Designing a minibinder against a Roadblock/LAMTOR2 domain-containing protein

The target is a Roadblock/LAMTOR2 domain-containing protein from Candidatus Manganitrophaceae bacterium.

Target sequence: MSQMNDACRKVLESVGNALACGVFDLERKQALEIVHVPEFSDVQQEMITRAIMNLFRGINAKLLANRAHEQIGKPVMKEKGFREIQMAFEENFYFSKTIKNGNAALILVTKENTNIGMAWVQLKSVIPIVEPLIP

Starting binder sequence: DLEDFLDEFLNAALAFLLGDDDDPDLVVVAEDKDGKKVKSVPFTPGDFDRDDLDGSSGRVTFTDEDDNRFTVKRR

The predicted pose of the binder on its target:
């Protein structure tokens, strides 16, 4: 198994109620690695891949970011958008963070009874391992 | 579907920031890097399908490059 796979699996195994952990190339719009529990289906994997691209690179996310910056008196956000996104949707938590200067992203999906602070700590702990492996 | 939820949620947040509402169900809270709230305004549910928002908390928090946070949530 690759070093990237090992890192994602470590997060999956270290975070209680974790369902999936993955690394995404935002430039090429593809998953580099997704590690998940058996119950996390191929359909869910496709939805997460498309959602991540939409959140970090979609036109609506860029418009929202620019508008939010205007309301706090900040210049227009750079094209790479948000740095971190945390969601609660349909009994799941989603934790995502850009890495490699916004060119890639980590994501962790959990059930909603997860310790949020621990989830972020574990997800961020693998950045030094994963970031150098991204093409 | 999660992608449909995100598209609808982001469109609704954008409508909110444009001030386009009658009686919004959602709010956007903006906080700077020190946690000081700098904006809170009502949100217009707009012209998106609301079915994807029922049955869950429907909360999304975005953090930008300067650690400003924008939380979209129900009232």
């Amino acid at each position: 198994m690759s070093q990237m796979n090992d890192a994602c699996r470590k997060v999956l195994e270290s975070v209680g109620n974790a369902l999936a952990c993955g690394v995404f190339d935002l430039e090429r719009k593809q998953a580099l690695e997704i590690v998940h529990v058996p119950e996390f289906s191929d359909v869910q994997q496709e939805m997460i891949t498309r959602a991540i691209m939409n959140l970090f690179r979609g036109i609506n996310a860029k418009l929202l970011a620019n508008r939010a910056h205007e309301q706090i008196g900040k210049p227009v956000m750079k094209e790479k958008g948000f740095r971190e996104i945390q969601m609660a949707f349909e009994e799941n938590f989603y934790f995502s963070k850009t890495i490699k200067n916004g060119n890639a992203a980590l994501i962790l999906v959990t059930k909603e009874n997860t310790n949020i602070g621990m989830a972020w700590v574990q997800l961020k702990s693998v950045i030094p391992i994963v970031e150098p492996l991204i093409p | 579907d999660l992608e449909d939820f995100l598209d609808e949620f982001l469109n609704a947040a954008l409508a909110f920031l444009l001030g386009d509402d009658d009686d919004p169900d959602l709010v956007v809270v903006a906080e700077d890097k020190d946690g000081k709230k700098v904006k809170s305004v009502p949100f217009t549910p707009g012209d998106f399908d609301r079915d994807d928002l029922d049955g869950s908390s429907g909360r999304v928090t975005f953090t930008d490059e300067d650690d400003n946070r924008f939380t979209v949530k129900r009232r």

Every verdict on binding below rests on computed assessments of modelled interfaces, not on laboratory measurements.

The first variant carries V60->K + E65->D. V60 sits in the binder's second strand and E65 in the loop that follows. The starting design has no trusted placement on the target, so neither residue has contacts that can be described. What happens when V60 becomes a charged lysine and E65 a shorter acid?

Prediction: the pair is predicted to be deleterious, and the starting design remains the best design so far. The variant has no reliable placement either, so the contacts cannot explain the result. A charge replacing an oily side chain at 60 may be part of it, but the two mutations are not separated.

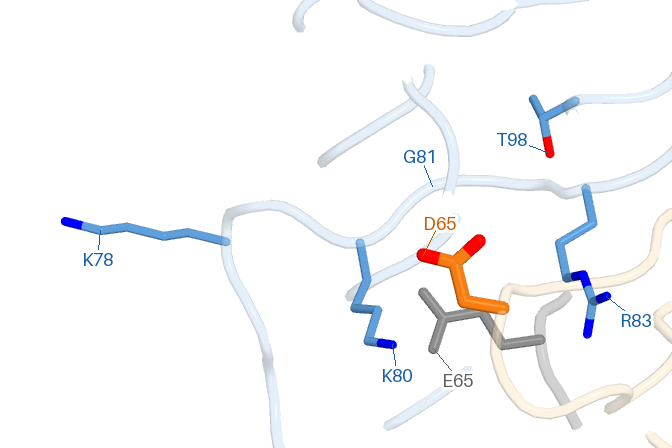
Close-up of E65->D, with the old side chain gray, the new one orange, and the target's K78, K80, G81, R83 and T98 in blue. In every panel, a dashed line is a polar contact in that particular model; the text counts only contacts that most of the models share.

The next variant has a single mutation, R59->Y, also in the second strand. R59 has no dependable contacts to list, since the binder still has no trusted placement. Does an aromatic ring with a hydroxyl suit this position better than a long positive chain?

Prediction: R59->Y is predicted to be beneficial, and Y59 is carried forward. The model now gives a usable interface, in which Y59 hydrogen-bonds to the target's Q86, lies against M87 and A88, and pairs backbone to backbone with A88. Tyrosine probably suits this site because it offers both a broad nonpolar surface and a polar group.

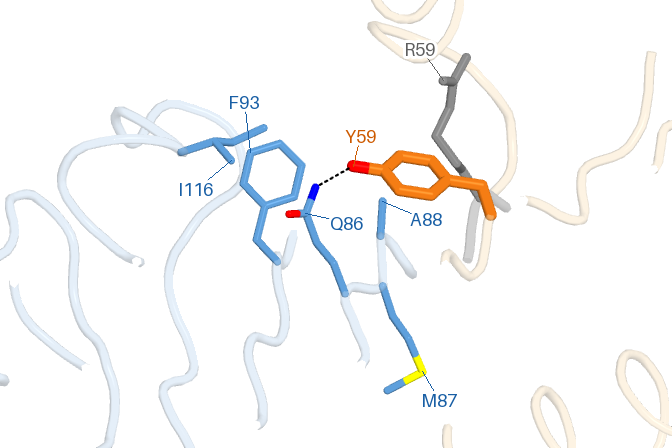
Close-up of R59->Y, with the target's Q86, M87, A88, F93 and I116 drawn.

Now T63->N, near the end of the same strand. T63 pairs through its backbone with the target's R83 and E84, and its side chain rests against E84. Can asparagine, which is polar but lacks threonine's methyl group, take over?

Prediction: on its own, T63->N is predicted to be deleterious, so T63 stays. The model no longer places the binder with confidence, and no contacts can be read for N63. One possible reason is that asparagine is less suited than threonine to an extended strand.

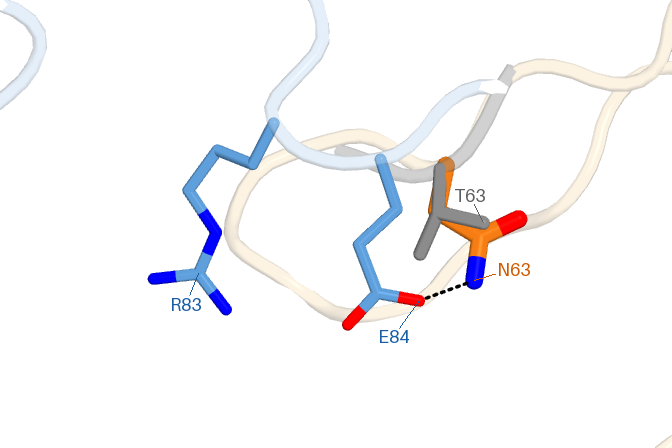
Close-up of T63->N, with the target's R83 and E84 drawn.

The following variant joins A30->V + T61->N. A30, in the first strand, makes only slight contact with the target's I72. T61, in the second strand, pairs with Q86 through its backbone. Do a larger side chain at 30 and a more polar one at 61 change the outcome?

Prediction: the pair is predicted to be neutral, and neither mutation is kept. V30 still only grazes I72, and N61 keeps the backbone pairing with Q86. That pairing does not depend on the side chain, which may be why the swap at 61 is tolerated here.

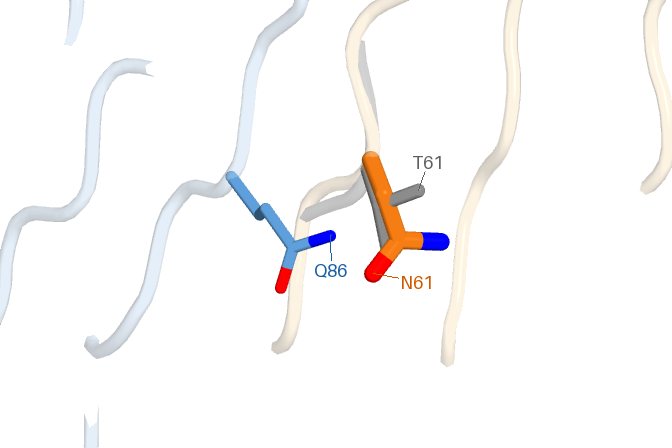
Close-up of T61->N, with the target's Q86 drawn.

Next comes L6->I + V60->I. L6, in the first helix, nestles against the target's A51, L55 and M87, while V60 reaches M87 from the second strand. Does reshaping one oily side chain and enlarging another matter?

Prediction: together these mutations are predicted to be beneficial, and both are carried forward. I6 and I60 touch the same target residues as before, and the binder's L10 newly meets A61. The contact list barely explains the gain, though both positions stay oily beside oily neighbors. Neither mutation can be credited alone.

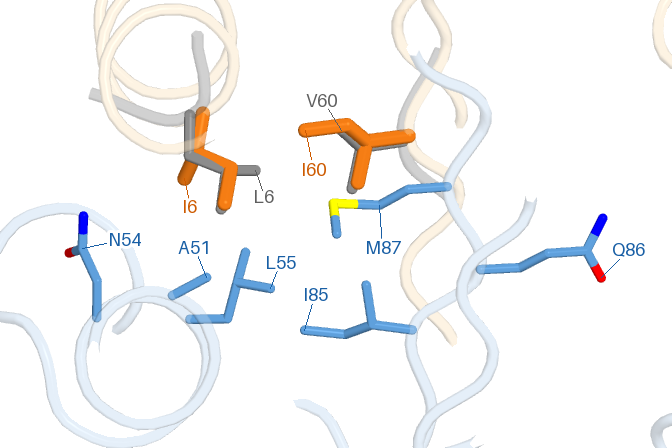
Close-up of L6->I and V60->I, with the target's A51, N54, L55, I85, Q86 and M87 drawn.

What if the first helix changes at two places, with E3->L + L10->Q? E3 forms a salt bridge with the target's R50 and lies along it. L10 rests against A61. One mutation gives up a charge pair for an oily side chain, and the other does nearly the reverse, trading oil for polarity.

Prediction: the pair is predicted to be beneficial, and L3 and Q10 join the best design so far. L3 now covers M47, R50 and A51, while Q10 hydrogen-bonds to N54. The likely reason is matching character, with oil facing a largely nonpolar patch and an amide facing an amide, although the two effects are not separated.

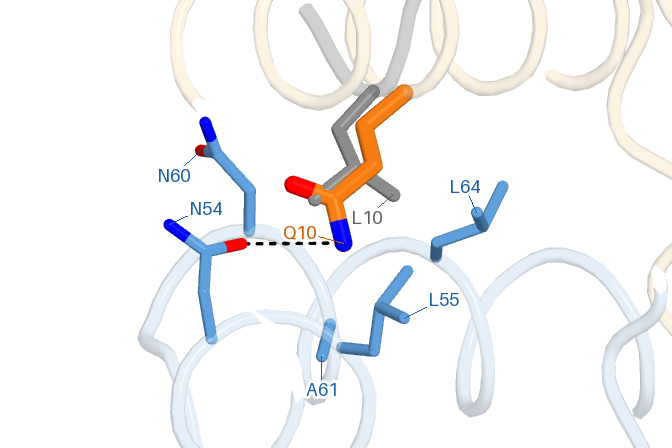
Close-up of L10->Q, with the target's N54, L55, N60, A61 and L64 drawn.

Three mutations follow together: S57->K + T61->I + F62->Y. S57, in a loop, has no steady contact with the target. T61 pairs with Q86 through its backbone, and F62, beside it in the second strand, sits against L64, F82 and I85. How does the set fare?

Prediction: the trio is predicted to be beneficial, and all three are carried forward. K57 comes into slight contact with the target's E90, I61 keeps its backbone pairing and adds side-chain contact with Q86, and Y62 holds the same three neighbors as F62. The extra contact from I61 may help, but the variant does not show which mutation matters.

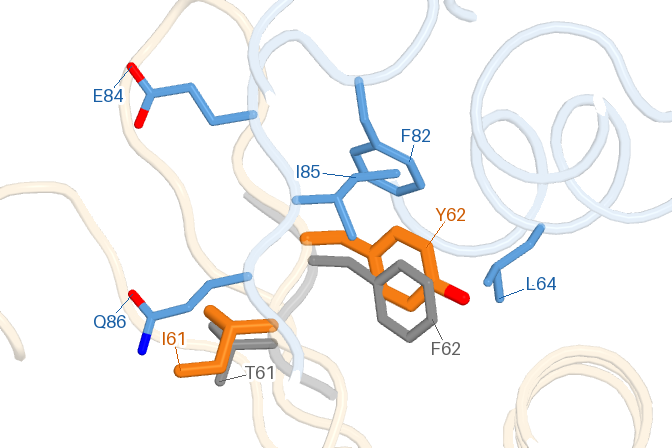
Close-up of F62->Y and T61->I, with the target's L64, F82, E84, I85 and Q86 drawn.

Can a bigger ring serve at the start of the first helix? This variant tests L2->F + E65->R. L2 lies among the target's M47, A51, F89 and Y94, and E65, in its loop, lightly meets R83.

Prediction: the pair is predicted to be deleterious, leaving L2 and E65 in place. F2 gains I48 and M87 but loses M47, while R65 rests against R83. Placing two positive charges together is a plausible cost, yet the larger side chain at 2 could also contribute.

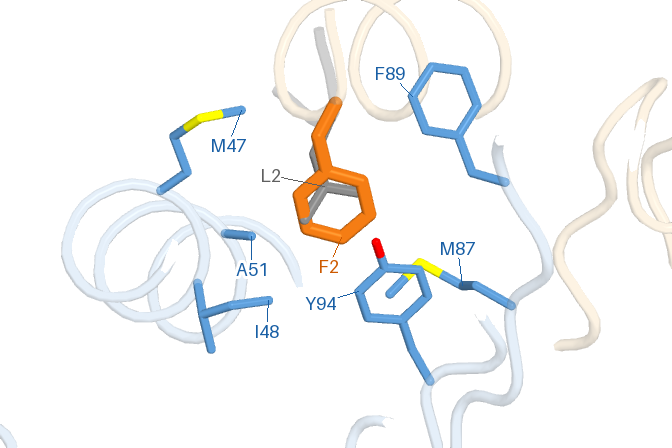
Close-up of L2->F, with the target's M47, I48, A51, M87, F89 and Y94 drawn.

The next variant has V41->Q + E65->K. V41, in a loop, touches the target's Q71, and E65 again lies lightly by R83. Do a polar side chain at 41 and a positive one at 65 fit?

Prediction: this combination is predicted to be strongly deleterious, and the best design so far is unchanged. The binder loses its trusted placement, so no new contacts can be read. Lysine at 65 would bring a positive charge toward positive R83, a possible reason, but V41->Q may share the blame.

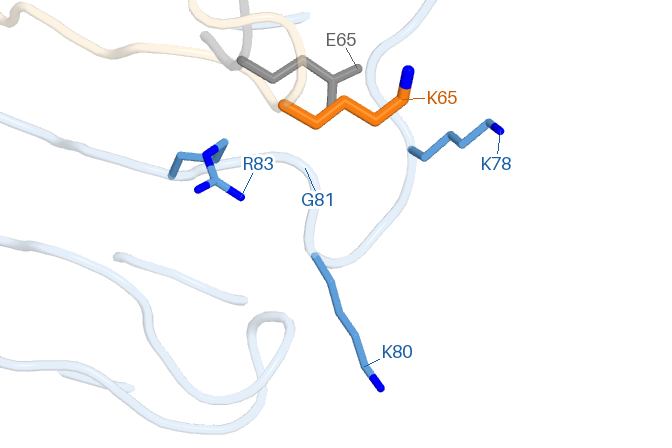
Close-up of E65->K, with the target's K78, K80, G81 and R83 drawn.

Now D1->S + G46->E. D1, at the very start of the binder, rests against the target's M47. G46, in a loop, has no steady contact with the target. Does removing one acid and adding another elsewhere make a difference?

Prediction: the pair is predicted to be beneficial, and S1 and E46 are carried forward. S1 only grazes M47 and F89, E46 still meets nothing, and the binder's S40 and V41 lose contacts with Q71. The contacts do not explain this gain.

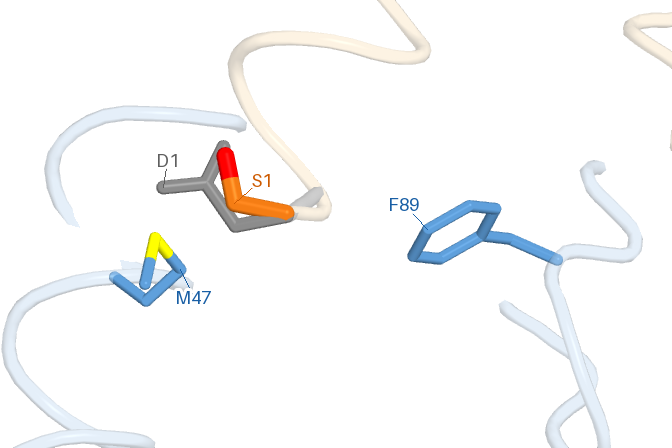
Close-up of D1->S, with the target's M47 and F89 drawn.

Attention turns to the third strand with F70->I + V72->S. F70 fits among the target's A68, H69, I72 and F82, whereas V72 has no steady contact. Can a smaller, nonaromatic side chain do F70's work?

Prediction: the pair is predicted to be strongly deleterious, so F70 and V72 remain. I70 meets L64, A68 and F82 but loses H69 and I72. S72 still touches nothing. The binder's D67 gains a salt bridge with R83, without rescuing the variant. Loss of the aromatic ring is a likely factor, though V72->S may add to the damage.

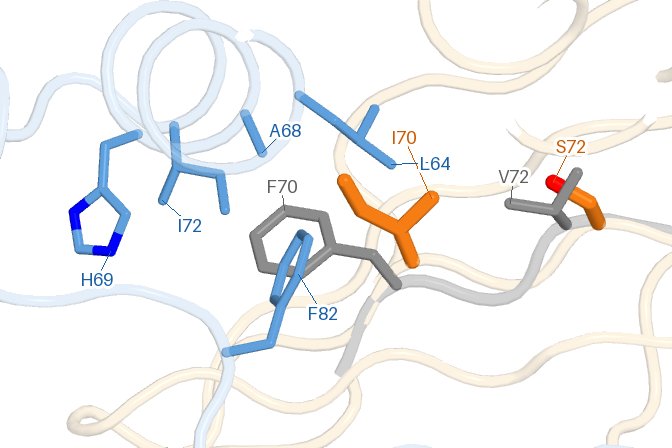
Close-up of F70->I and V72->S, with the target's L64, A68, H69, I72 and F82 drawn.

Would a long, flexible side chain do instead? This variant has D7->N + F70->M. D7, in the first helix, slightly touches the target's N60, and F70 has the four neighbors just described.

Prediction: the combination is predicted to be deleterious, and neither mutation is kept. N7 shifts its slight contact to N54, and M70 reaches only L64. Methionine is oily but not aromatic, and here it probably fails to replace the coverage of phenylalanine.

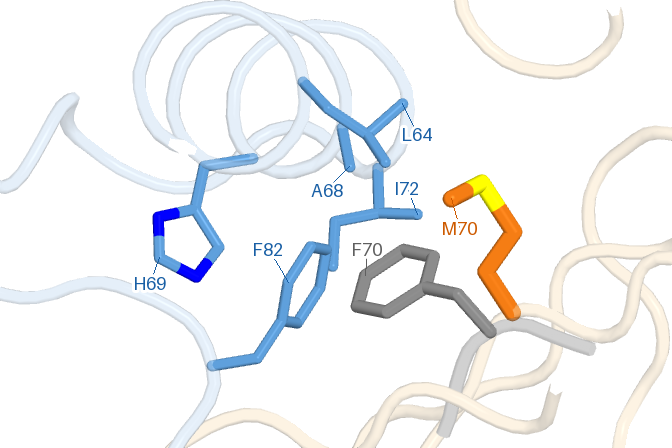
Close-up of F70->M, with the target's L64, A68, H69, I72 and F82 drawn.

What does the far part of the first helix contribute? L17->S + E65->R tests it. L17 lies against the target's R67, A68 and Q71, and its backbone hydrogen-bonds to Q71. E65 sits against R83.

Prediction: the pair is predicted to be strongly deleterious, and L17 and E65 stay. S17 retains only slight contact with R67, while R65 forms a salt bridge with E79. Serine is small and polar, so lost oily coverage is a reasonable explanation, but the change at 65 is not ruled out.

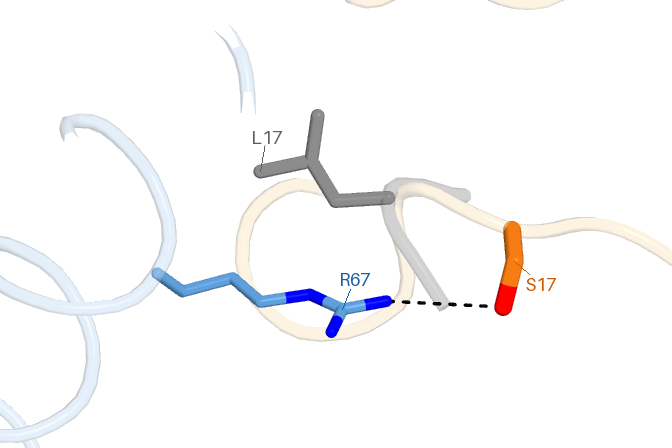
Close-up of L17->S, with the old binder laid onto the new pose and the target's R67 drawn.

The next variant combines V38->I + S40->A + F70->I. V38, in a loop, touches the target's I72. S40, nearby, has no steady contact, and F70 holds its usual four neighbors. Can extra oil at 38 make up for a smaller side chain at 70?

Prediction: the trio is predicted to be strongly deleterious, and none of it is kept. I38 still meets I72, A40 still meets nothing, and I70 keeps only A68. The shrunken contact at 70 is the clearest change, though the three mutations cannot be weighed separately.

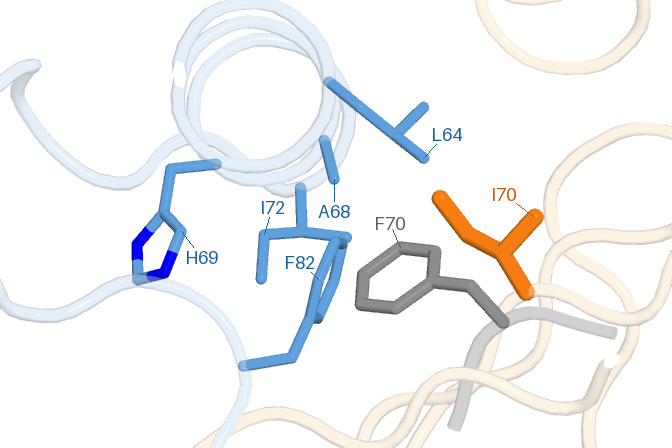
Close-up of F70->I, with the target's L64, A68, H69, I72 and F82 drawn.

And F70->I alone? The starting point is the same F70, set against the target's A68, H69, I72 and F82.

Prediction: by itself, F70->I is predicted to be deleterious, so F70 remains. I70 keeps A68 but loses the other three. Nearby, the binder's D67 gains a salt bridge with R83, which evidently does not compensate. The smaller, nonaromatic side chain probably covers too little of this site.

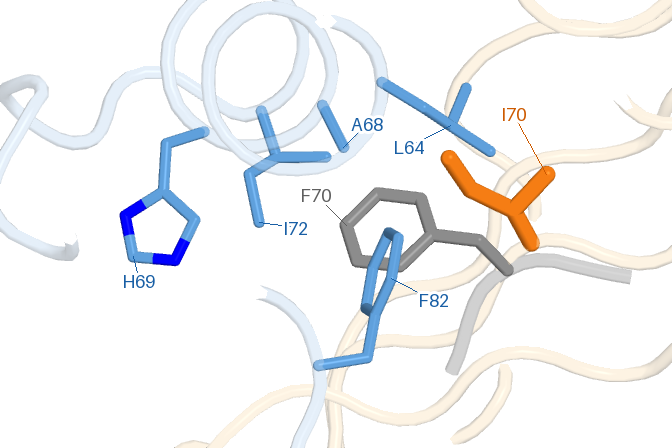
Close-up of F70->I as a single mutation, with the target's L64, A68, H69, I72 and F82 drawn.

Another trio is V41->A + E46->G + Y62->F. V41 slightly touches the target's Q71, E46 touches nothing steadily, and Y62 lies against L64, F82 and I85. Are these side chains needed in their present form?

Prediction: the set is predicted to be deleterious, and all three original residues stay. A41 loses its slight contact, G46 remains without one, and F62 keeps all of Y62's neighbors. The contacts give no clear reason. Loss of the tyrosine hydroxyl is one possibility among several.

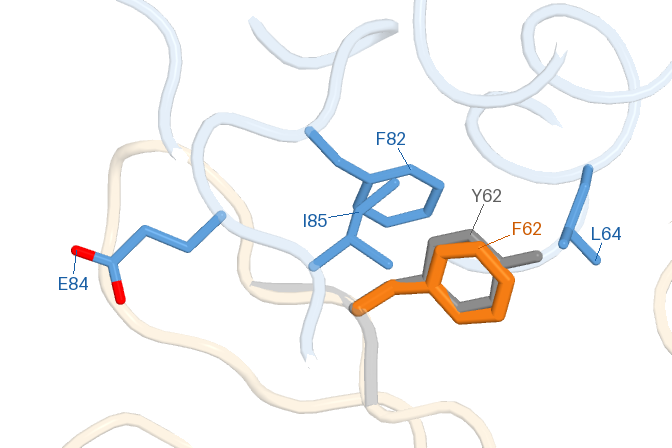
Close-up of Y62->F, with the target's L64, F82, E84 and I85 drawn.

The last variant is L18->D + F70->V. L18, in the first helix, rests against the target's R67, and F70 again has its four neighbors. Is an acid facing an arginine a good trade for oil, alongside a smaller side chain at 70?

Prediction: the pair is predicted to be strongly deleterious, and neither mutation is kept. D18 does form a salt bridge with R67, but V70 retains only A68 and F82, and the binder's L17 loses A68. The lost aromatic coverage at 70 likely outweighs the new charge pair, while the separate effect of L18->D stays unknown.

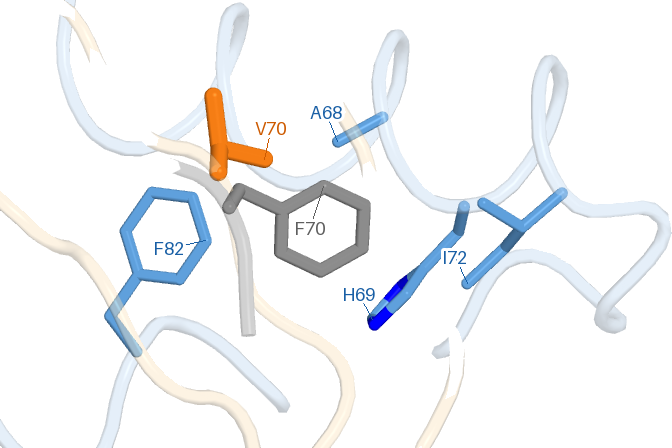
Close-up of F70->V, with the target's A68, H69, I72 and F82 drawn.

The overall best is the design that gained S1 and E46, and it is predicted to be far better than the start.

Final binder sequence: SLLDFIDEFQNAALAFLLGDDDDPDLVVVAEDKDGKKVKSVPFTPEDFDRDDLDGSKGYIIYTDEDDNRFTVKRR

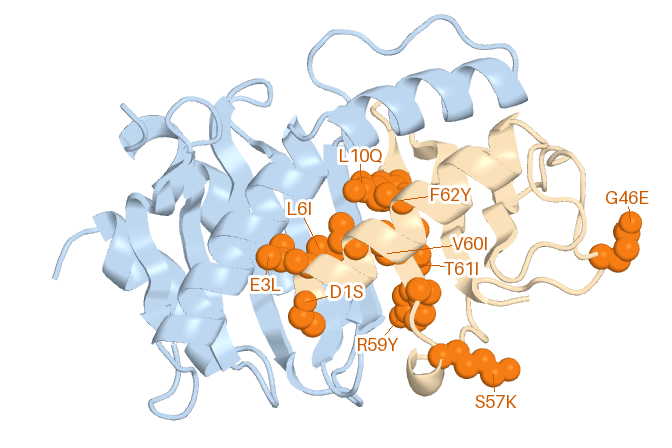
The whole final complex, with the target pale blue, the binder pale orange, and the side chains that differ from the start shown as orange spheres.

Taken together, the predictions favor a binder whose first helix presents an oily face: L2, L3, F5 and I6 toward the target's M47, A51, M87 and F89, and L14, L17 and L18 toward L64 and R67. Q10 adds a polar contact with N54. In the second strand, the backbone pairs with the target's R83 to A88 stretch. There, Y59 and T63 have the clearest support, since each was tested alone, while oily I60 and I61 and aromatic Y62 are favored only as parts of groups. At 70 the predictions favor phenylalanine: isoleucine is worse even alone, and methionine and valine do poorly in company. Near the target's R83, an acid at 65 looks sensible, as both arginine and lysine appear only in disfavored variants, always beside another mutation. The choices to avoid, then, are a smaller or nonaromatic side chain at 70, asparagine at 63 and, more tentatively, positive charge at 65 and polar replacements at 17 or 18.